# Minibinder design against a PriCT-2 domain-containing protein from Paenibacillaceae

Target sequence: MRSLWKHRFDIVALLAYIDPAYLTYQEWLNVGMALKYEGYTASDWDEWSKRDMARYHPGECFKKWTTFEGTGGKPITGATITQMAKDNGWLPRSGTEDRELGLGR

Starting binder: QNPEDRRRAAIGKIIRGFFRMLRERGILPQLPPAAFPEILAIAKAEAHRLLDRNPELVEEFLRGRSARARRALERAFERFLRALRRALQ

Predicted complex (target, then binder):
Amino acid sequence: MRSLWKHRFDIVALLAYIDPAYLTYQEWLNVGMALKYEGYTASDWDEWSKRDMARYHPGECFKKWTTFEGTGGKPITGATITQMAKDNGWLPRSGTEDRELGLGR
Amino acid sequence: QNPEDRRRAAIGKIIRGFFRMLRERGILPQLPPAAFPEILAIAKAEAHRLLDRNPELVEEFLRGRSARARRALERAFERFLRALRRALQ
């Protein structure tokens, strides 16, 4: 179960603006790493990844998820997902939403 | 890096270019958020059309500093805008 009771903006909703079929492999990995950093699940990454029917492989997201390191260096955060959504036409409704979504800006 | 993956990445760059130009022209904030799936479908169709007719531009878009790709993007954007206006009437 995702932790939404902390009143964070749900960055999973932003994935609607990001089509995995048009990402490079590294960009795809970055989405997974950002989701893990923010406390989402491998299942969230896997469900979104299914939109890339040509490259989706069952089990790949769950296997890759276990290889993502903790926050020992400069982590890839939810800010990565926010920026990708903006690049694909998402508009924040206010600066407050942008500040909340900038969880690693 | 198979050719299909490179083409897909170029499509992604073109679509982002369309949204950037919508933003620069002040059009993006005026579009209803509920129309986003249709706007994206039109953007995808126009991006695919551009690369279907100009397959040599895939590498030009990936390089990111091609005047030829920029001019082609601008022309494709005008086609995208026309299609968008028709769809949202």

Every statement about binding here was inferred from computed structures, and nothing was measured.

## 1. I15->F

I15->F gave a much worse predicted binder. In the starting design, which was the first template, I15 on binder helix 1 lay against Y22 in a target loop. The candidate could not be placed reliably on the target, so it may be that the larger ring lacked room there.

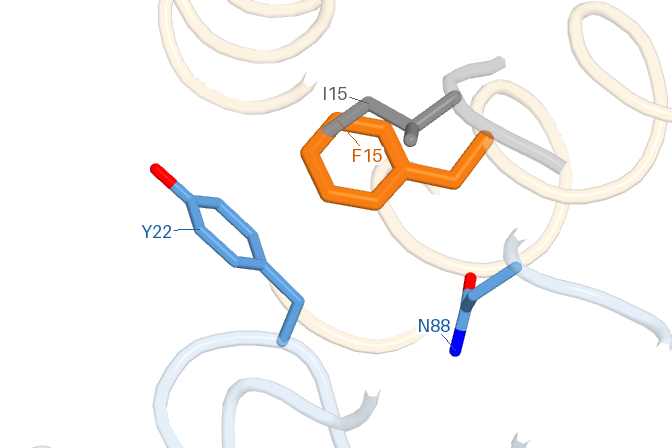
I15->F beside target Y22 and N88, with the old side chain in gray, the new one in orange and the target's residues in blue. Here and below, any dashes link polar atoms that lie close in one sampled model; the text counts only contacts that most of the models share.

## 2. F36->M

Under F36->M, the binder's predicted affinity stayed about level. F36, on helix 2, had rested on target Y17. Methionine kept that contact and also reached target G89, while binder K44 settled against target D19. A flexible hydrophobic chain apparently could stand in for the ring, but with no clear gain the template was unchanged.

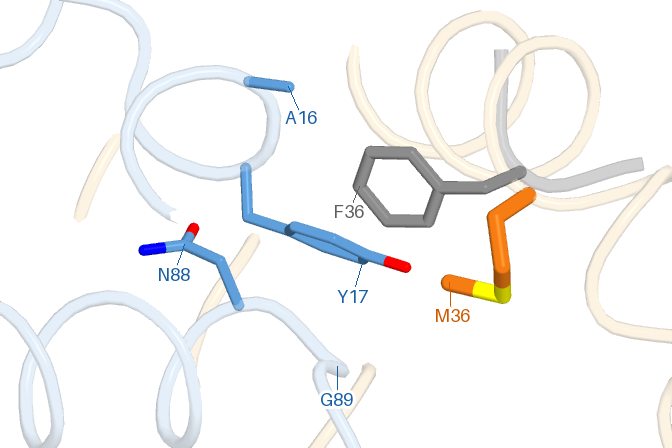
F36->M with target A16, Y17, N88 and G89.

## 3. F36->L

The F36->L variant's predicted affinity for the target fell sharply. Leucine still touched target Y17, but the binder shifted. Its R8 came off target R55 and its I15 off target Y22, although its R16 gained a salt bridge to target E27. Since methionine had been tolerated, leucine's shorter, branched shape was a likelier problem than the missing ring.

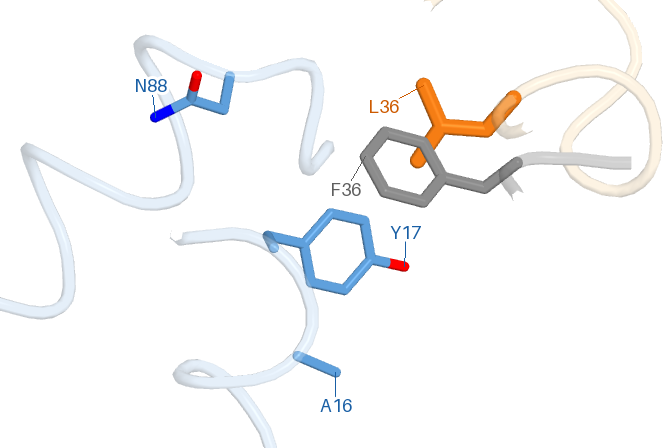
F36->L with target A16, Y17 and N88.

## 4. I11->K

I11->K made a worse binder in the prediction. Lysine leaned on target Y22 from helix 1, as isoleucine had. Binder R8 added a hydrogen bond to the backbone of target A21, and binder R16 paired with target E27. These gains evidently did not compensate for putting a flexible, charged chain at a hydrophobic contact.

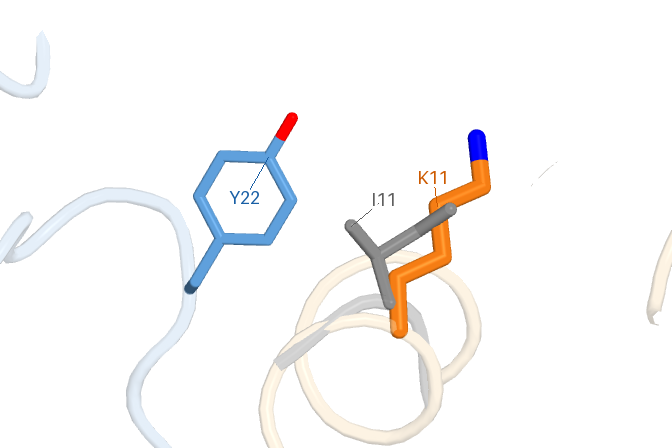
I11->K next to target Y22.

## 5. K44->M

Under K44->M, modelled affinity dropped steeply. K44, on helix 2, had both formed a salt bridge with target D19 and lain along target Y22. Methionine kept only the Y22 contact. The binder moved, and its H48 lost a hydrogen bond to Y22, while its D5 met target T24 and Y25 and its F36 met target G89. The lysine's amine may have helped hold helix 2 in position.

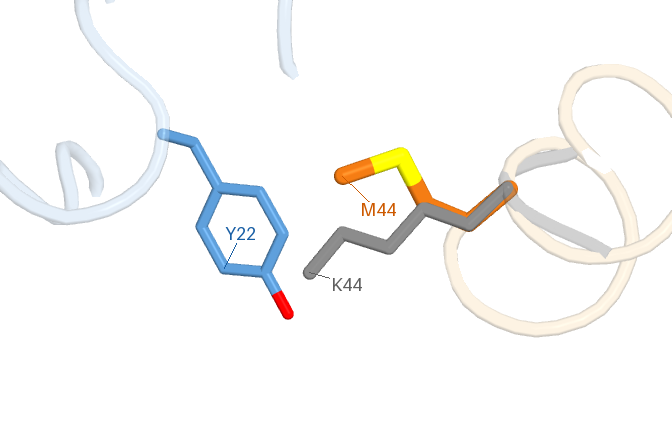
K44->M near target Y22, with the old binder laid onto the new pose.

## 6. F19->Y

The F19->Y variant's computed affinity decreased. Like the phenylalanine on helix 1, tyrosine covered target N88 and G89, where a helix runs into a loop. Binder I15 lost touch with target Y22, and the bridge from binder R16 to target E27 appeared again. The added hydroxyl may have been awkward to accommodate against this surface.

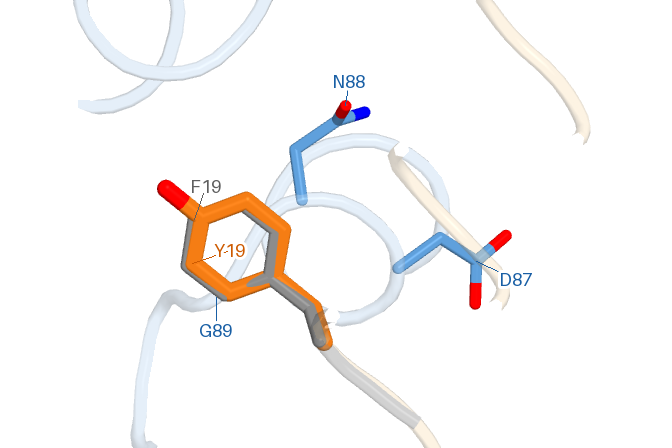
F19->Y with target D87, N88 and G89.

## 7. L40->F

L40->F produced a better predicted binder. L40, on helix 2, had made no consistent contact with the target, whereas phenylalanine reached target Y17 and N88. The larger ring probably filled space that leucine had left open, outweighing the loss of binder I15's contact with target Y22. This candidate became the template.

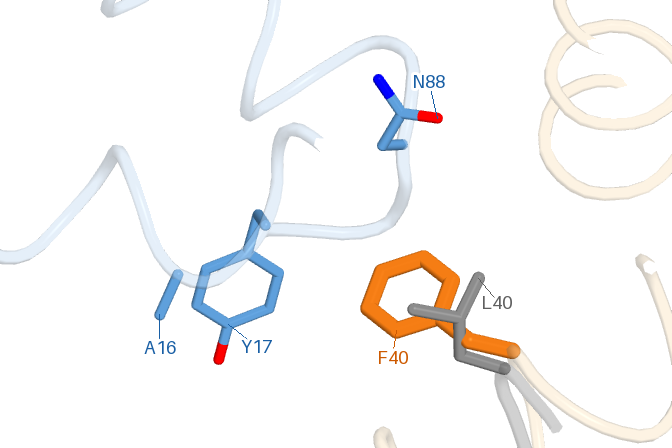
L40->F with target A16, Y17 and N88.

## 8. R16->Y

Under R16->Y, expected affinity moved far downward. R16, on helix 1, had lain against target D87, and the tyrosine candidate had no dependable bound arrangement. A long, positive side chain plausibly suited this acidic part of the target better than a rigid, neutral ring.

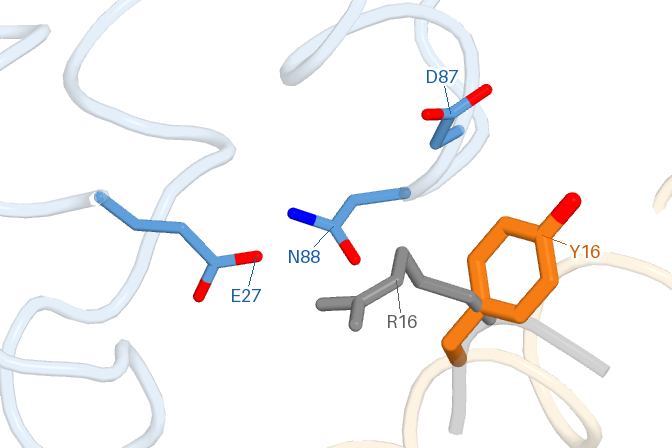
R16->Y with target E27, D87 and N88.

## 9. I11->W

The I11->W variant's predicted affinity went down. Tryptophan kept isoleucine's contact with target Y22, and binder I15 regained its own contact with that residue. The contacts did not explain the decline, though the bulky indole may have fitted less neatly.

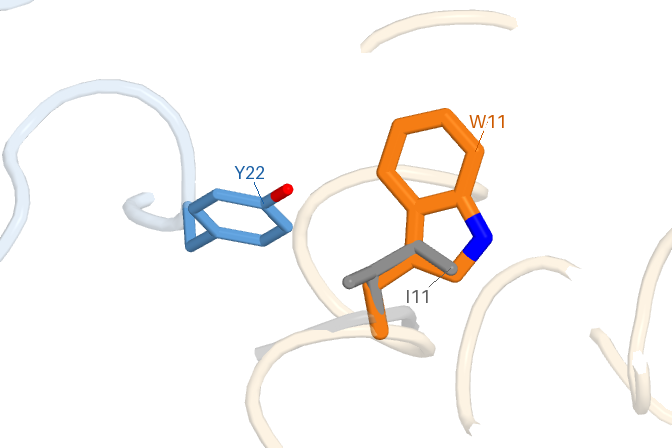
I11->W next to target Y22.

## 10. F19->N

F19->N left a far worse binder by prediction. The ring that had covered target N88 and G89 gave way to a small polar amide, and the binder's placement became uncertain. Together with the tyrosine result, this suggested that the position needed a broad, wholly nonpolar side chain.

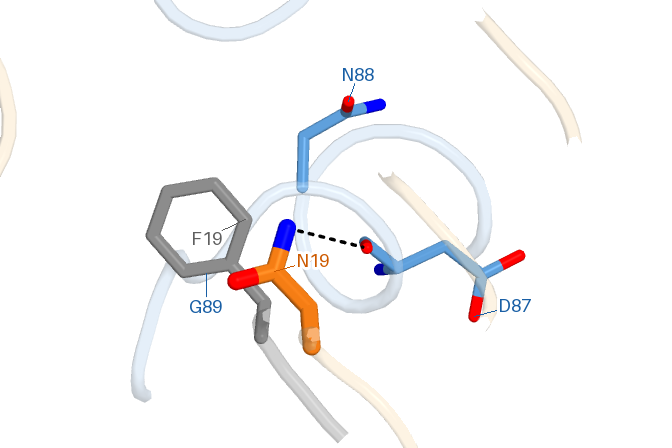
F19->N with target D87, N88 and G89.

## 11. K44->R

Under K44->R, computed affinity declined heavily. Arginine preserved the charge that lysine had offered target D19, yet no trustworthy complex emerged. Charge alone was therefore not enough. With methionine also disfavored, the site beside target Y22 seemed to need a chain that was both slender and tipped with an amine.

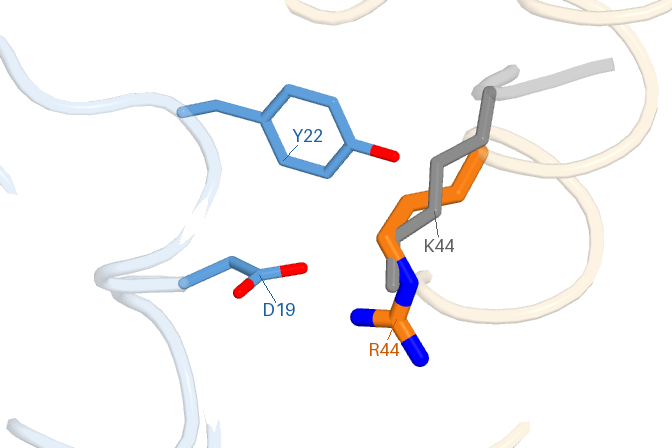
K44->R with target D19 and Y22.

## 12. H48->V

The H48->V variant's modelled affinity was lower. H48, on helix 2, had hydrogen-bonded to target Y22. Valine's side chain cannot form such a bond, and it made no lasting target contact. Binder F40 also left target Y17 and N88, and binder K44 lost its salt bridge to target D19, so the histidine may have steadied this stretch of helix.

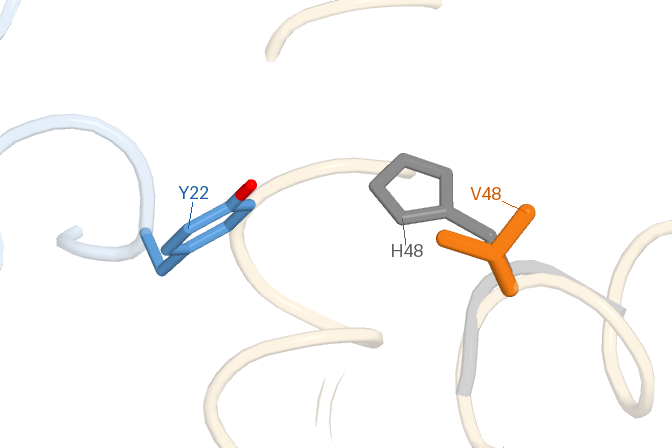
H48->V next to target Y22.

## 13. I11->V

I11->V yielded a much poorer predicted binder. Valine, one carbon smaller than isoleucine, still touched target Y22, but binder R8 no longer rested on target R55. That modest change did not fully account for so large a drop. As lysine and tryptophan had also lost ground, a close match to isoleucine's size and shape appeared to matter.

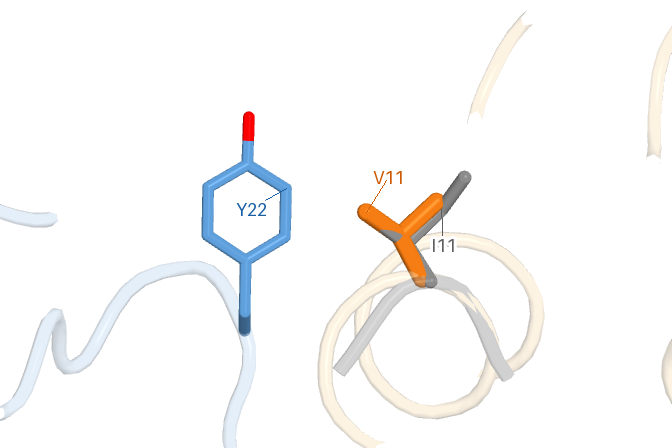
I11->V next to target Y22.

## 14. R23->T

Under R23->T, predicted affinity fell a long way. R23, on helix 1, had hydrogen-bonded to the backbone of target K86, near the end of a helix. The candidate found no convincing position on the target, perhaps because threonine was too short to make that bond.

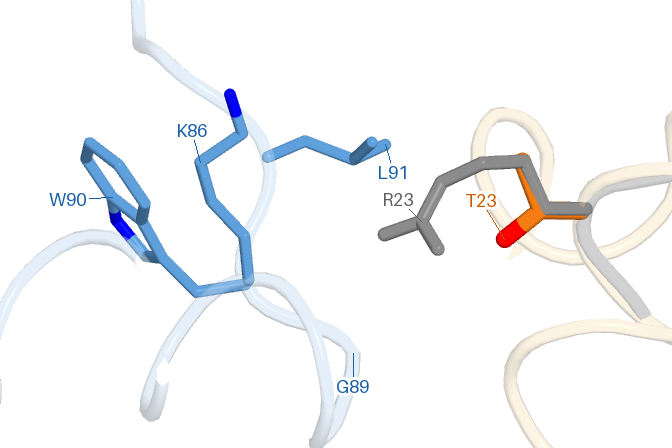
R23->T with target K86, G89, W90 and L91, the variant laid onto the earlier design's pose.

## 15. F36->K

The F36->K variant's expected affinity decreased. Where phenylalanine had sat against target Y17, lysine only grazed Y17 and G89. Binder F40 also lost Y17 and binder R8 lost its packing with target R55, although binder A9 gained target T24. A charged chain was probably a poor cover for the tyrosine ring.

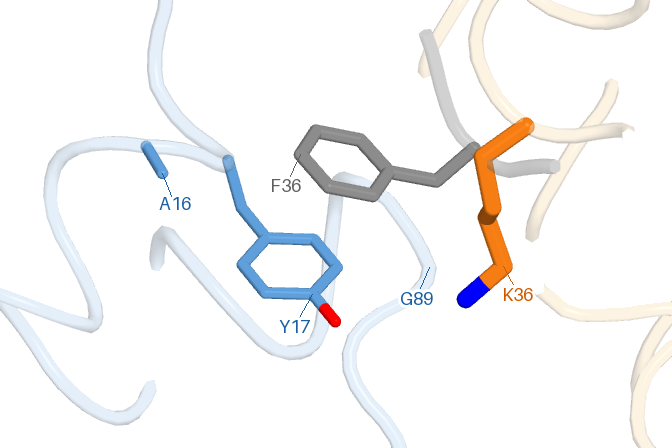
F36->K with target A16, Y17 and G89.

## 16. F36->H

F36->H gave a better binder in the prediction. Histidine kept a flat ring against target Y17 and added a hydrogen bond to the backbone of target N88, which phenylalanine's side chain could not make. Binder F40 traded target Y17 and N88 for D19, and binder K44 lost its salt bridge to D19. The new bond likely outweighed those losses, and the candidate became the template.

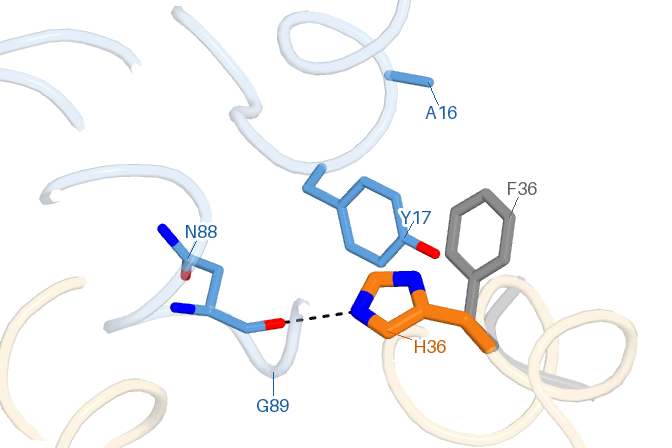
F36->H with target A16, Y17, N88 and G89.

## 17. H36->L

Under H36->L, modelled affinity moved sharply downward. Leucine offered neither a ring for target Y17 nor a side-chain hydrogen bond for target N88, and the complex could not be modelled with any certainty. This agreed with leucine's earlier result at the same position, and H36 was retained.

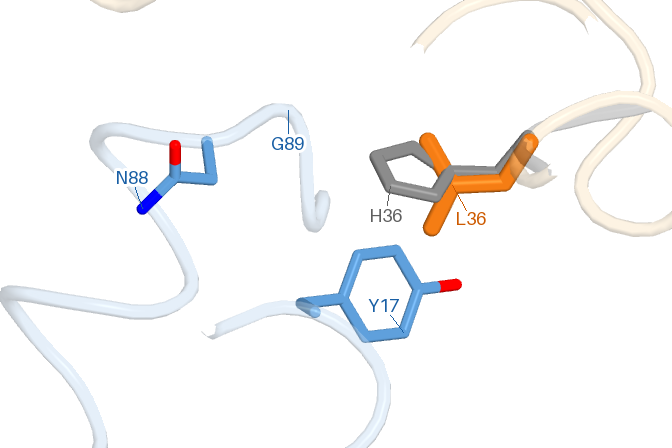
H36->L with target Y17, N88 and G89, the variant laid onto the earlier design's pose.

## Final design

The best design carried L40->F + F36->H. It was predicted to bind far better than the starting design, with a confidently modelled interface.

Final binder: QNPEDRRRAAIGKIIRGFFRMLRERGILPQLPPAAHPEIFAIAKAEAHRLLDRNPELVEEFLRGRSARARRALERAFERFLRALRRALQ

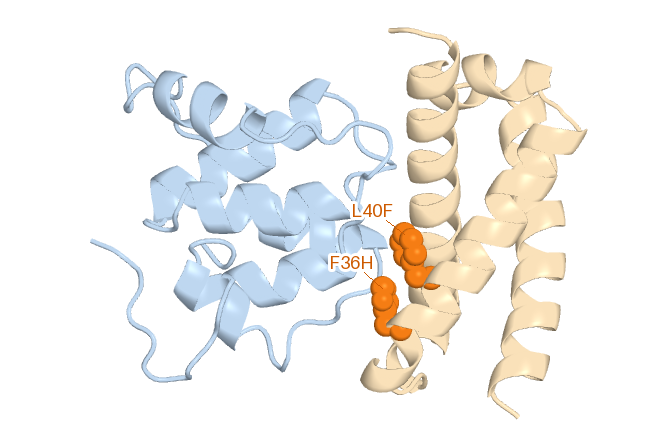
The whole final complex, with the target in pale blue, the binder in pale orange and the side chains changed by L40->F + F36->H as orange spheres.

## What the predictions favored

Around target Y17, D19 and N88, the predictions favored two rings from binder helix 2: phenylalanine at 40, and at 36 a histidine that could both meet Y17 and bond to the N88 backbone. Methionine at 36 only matched phenylalanine, lysine was worse and leucine much worse.

Target Y22 was best served by binder I11 for hydrophobic contact, K44 lying alongside it and H48 for a hydrogen bond. Lysine beat both methionine and arginine at 44, although its salt bridge was absent from the final model. Nearby, binder position 15 favored isoleucine over phenylalanine.

Along target K86 to G89, helix 1 did best with arginine at 16 against D87, a nonpolar ring at 19 over N88 and G89, and arginine at 23 reaching the K86 backbone. Binder D5 and R8 at target R55, and binder L28 and P29 at target L91, completed the interface but were never varied.

The predictions argued against polar groups at 19, short side chains at 23 and 48, and even conservative replacements at 11 and 44. Extra contacts alone were a poor guide, since the salt bridge from binder R16 to target E27 appeared only in candidates predicted to bind less well.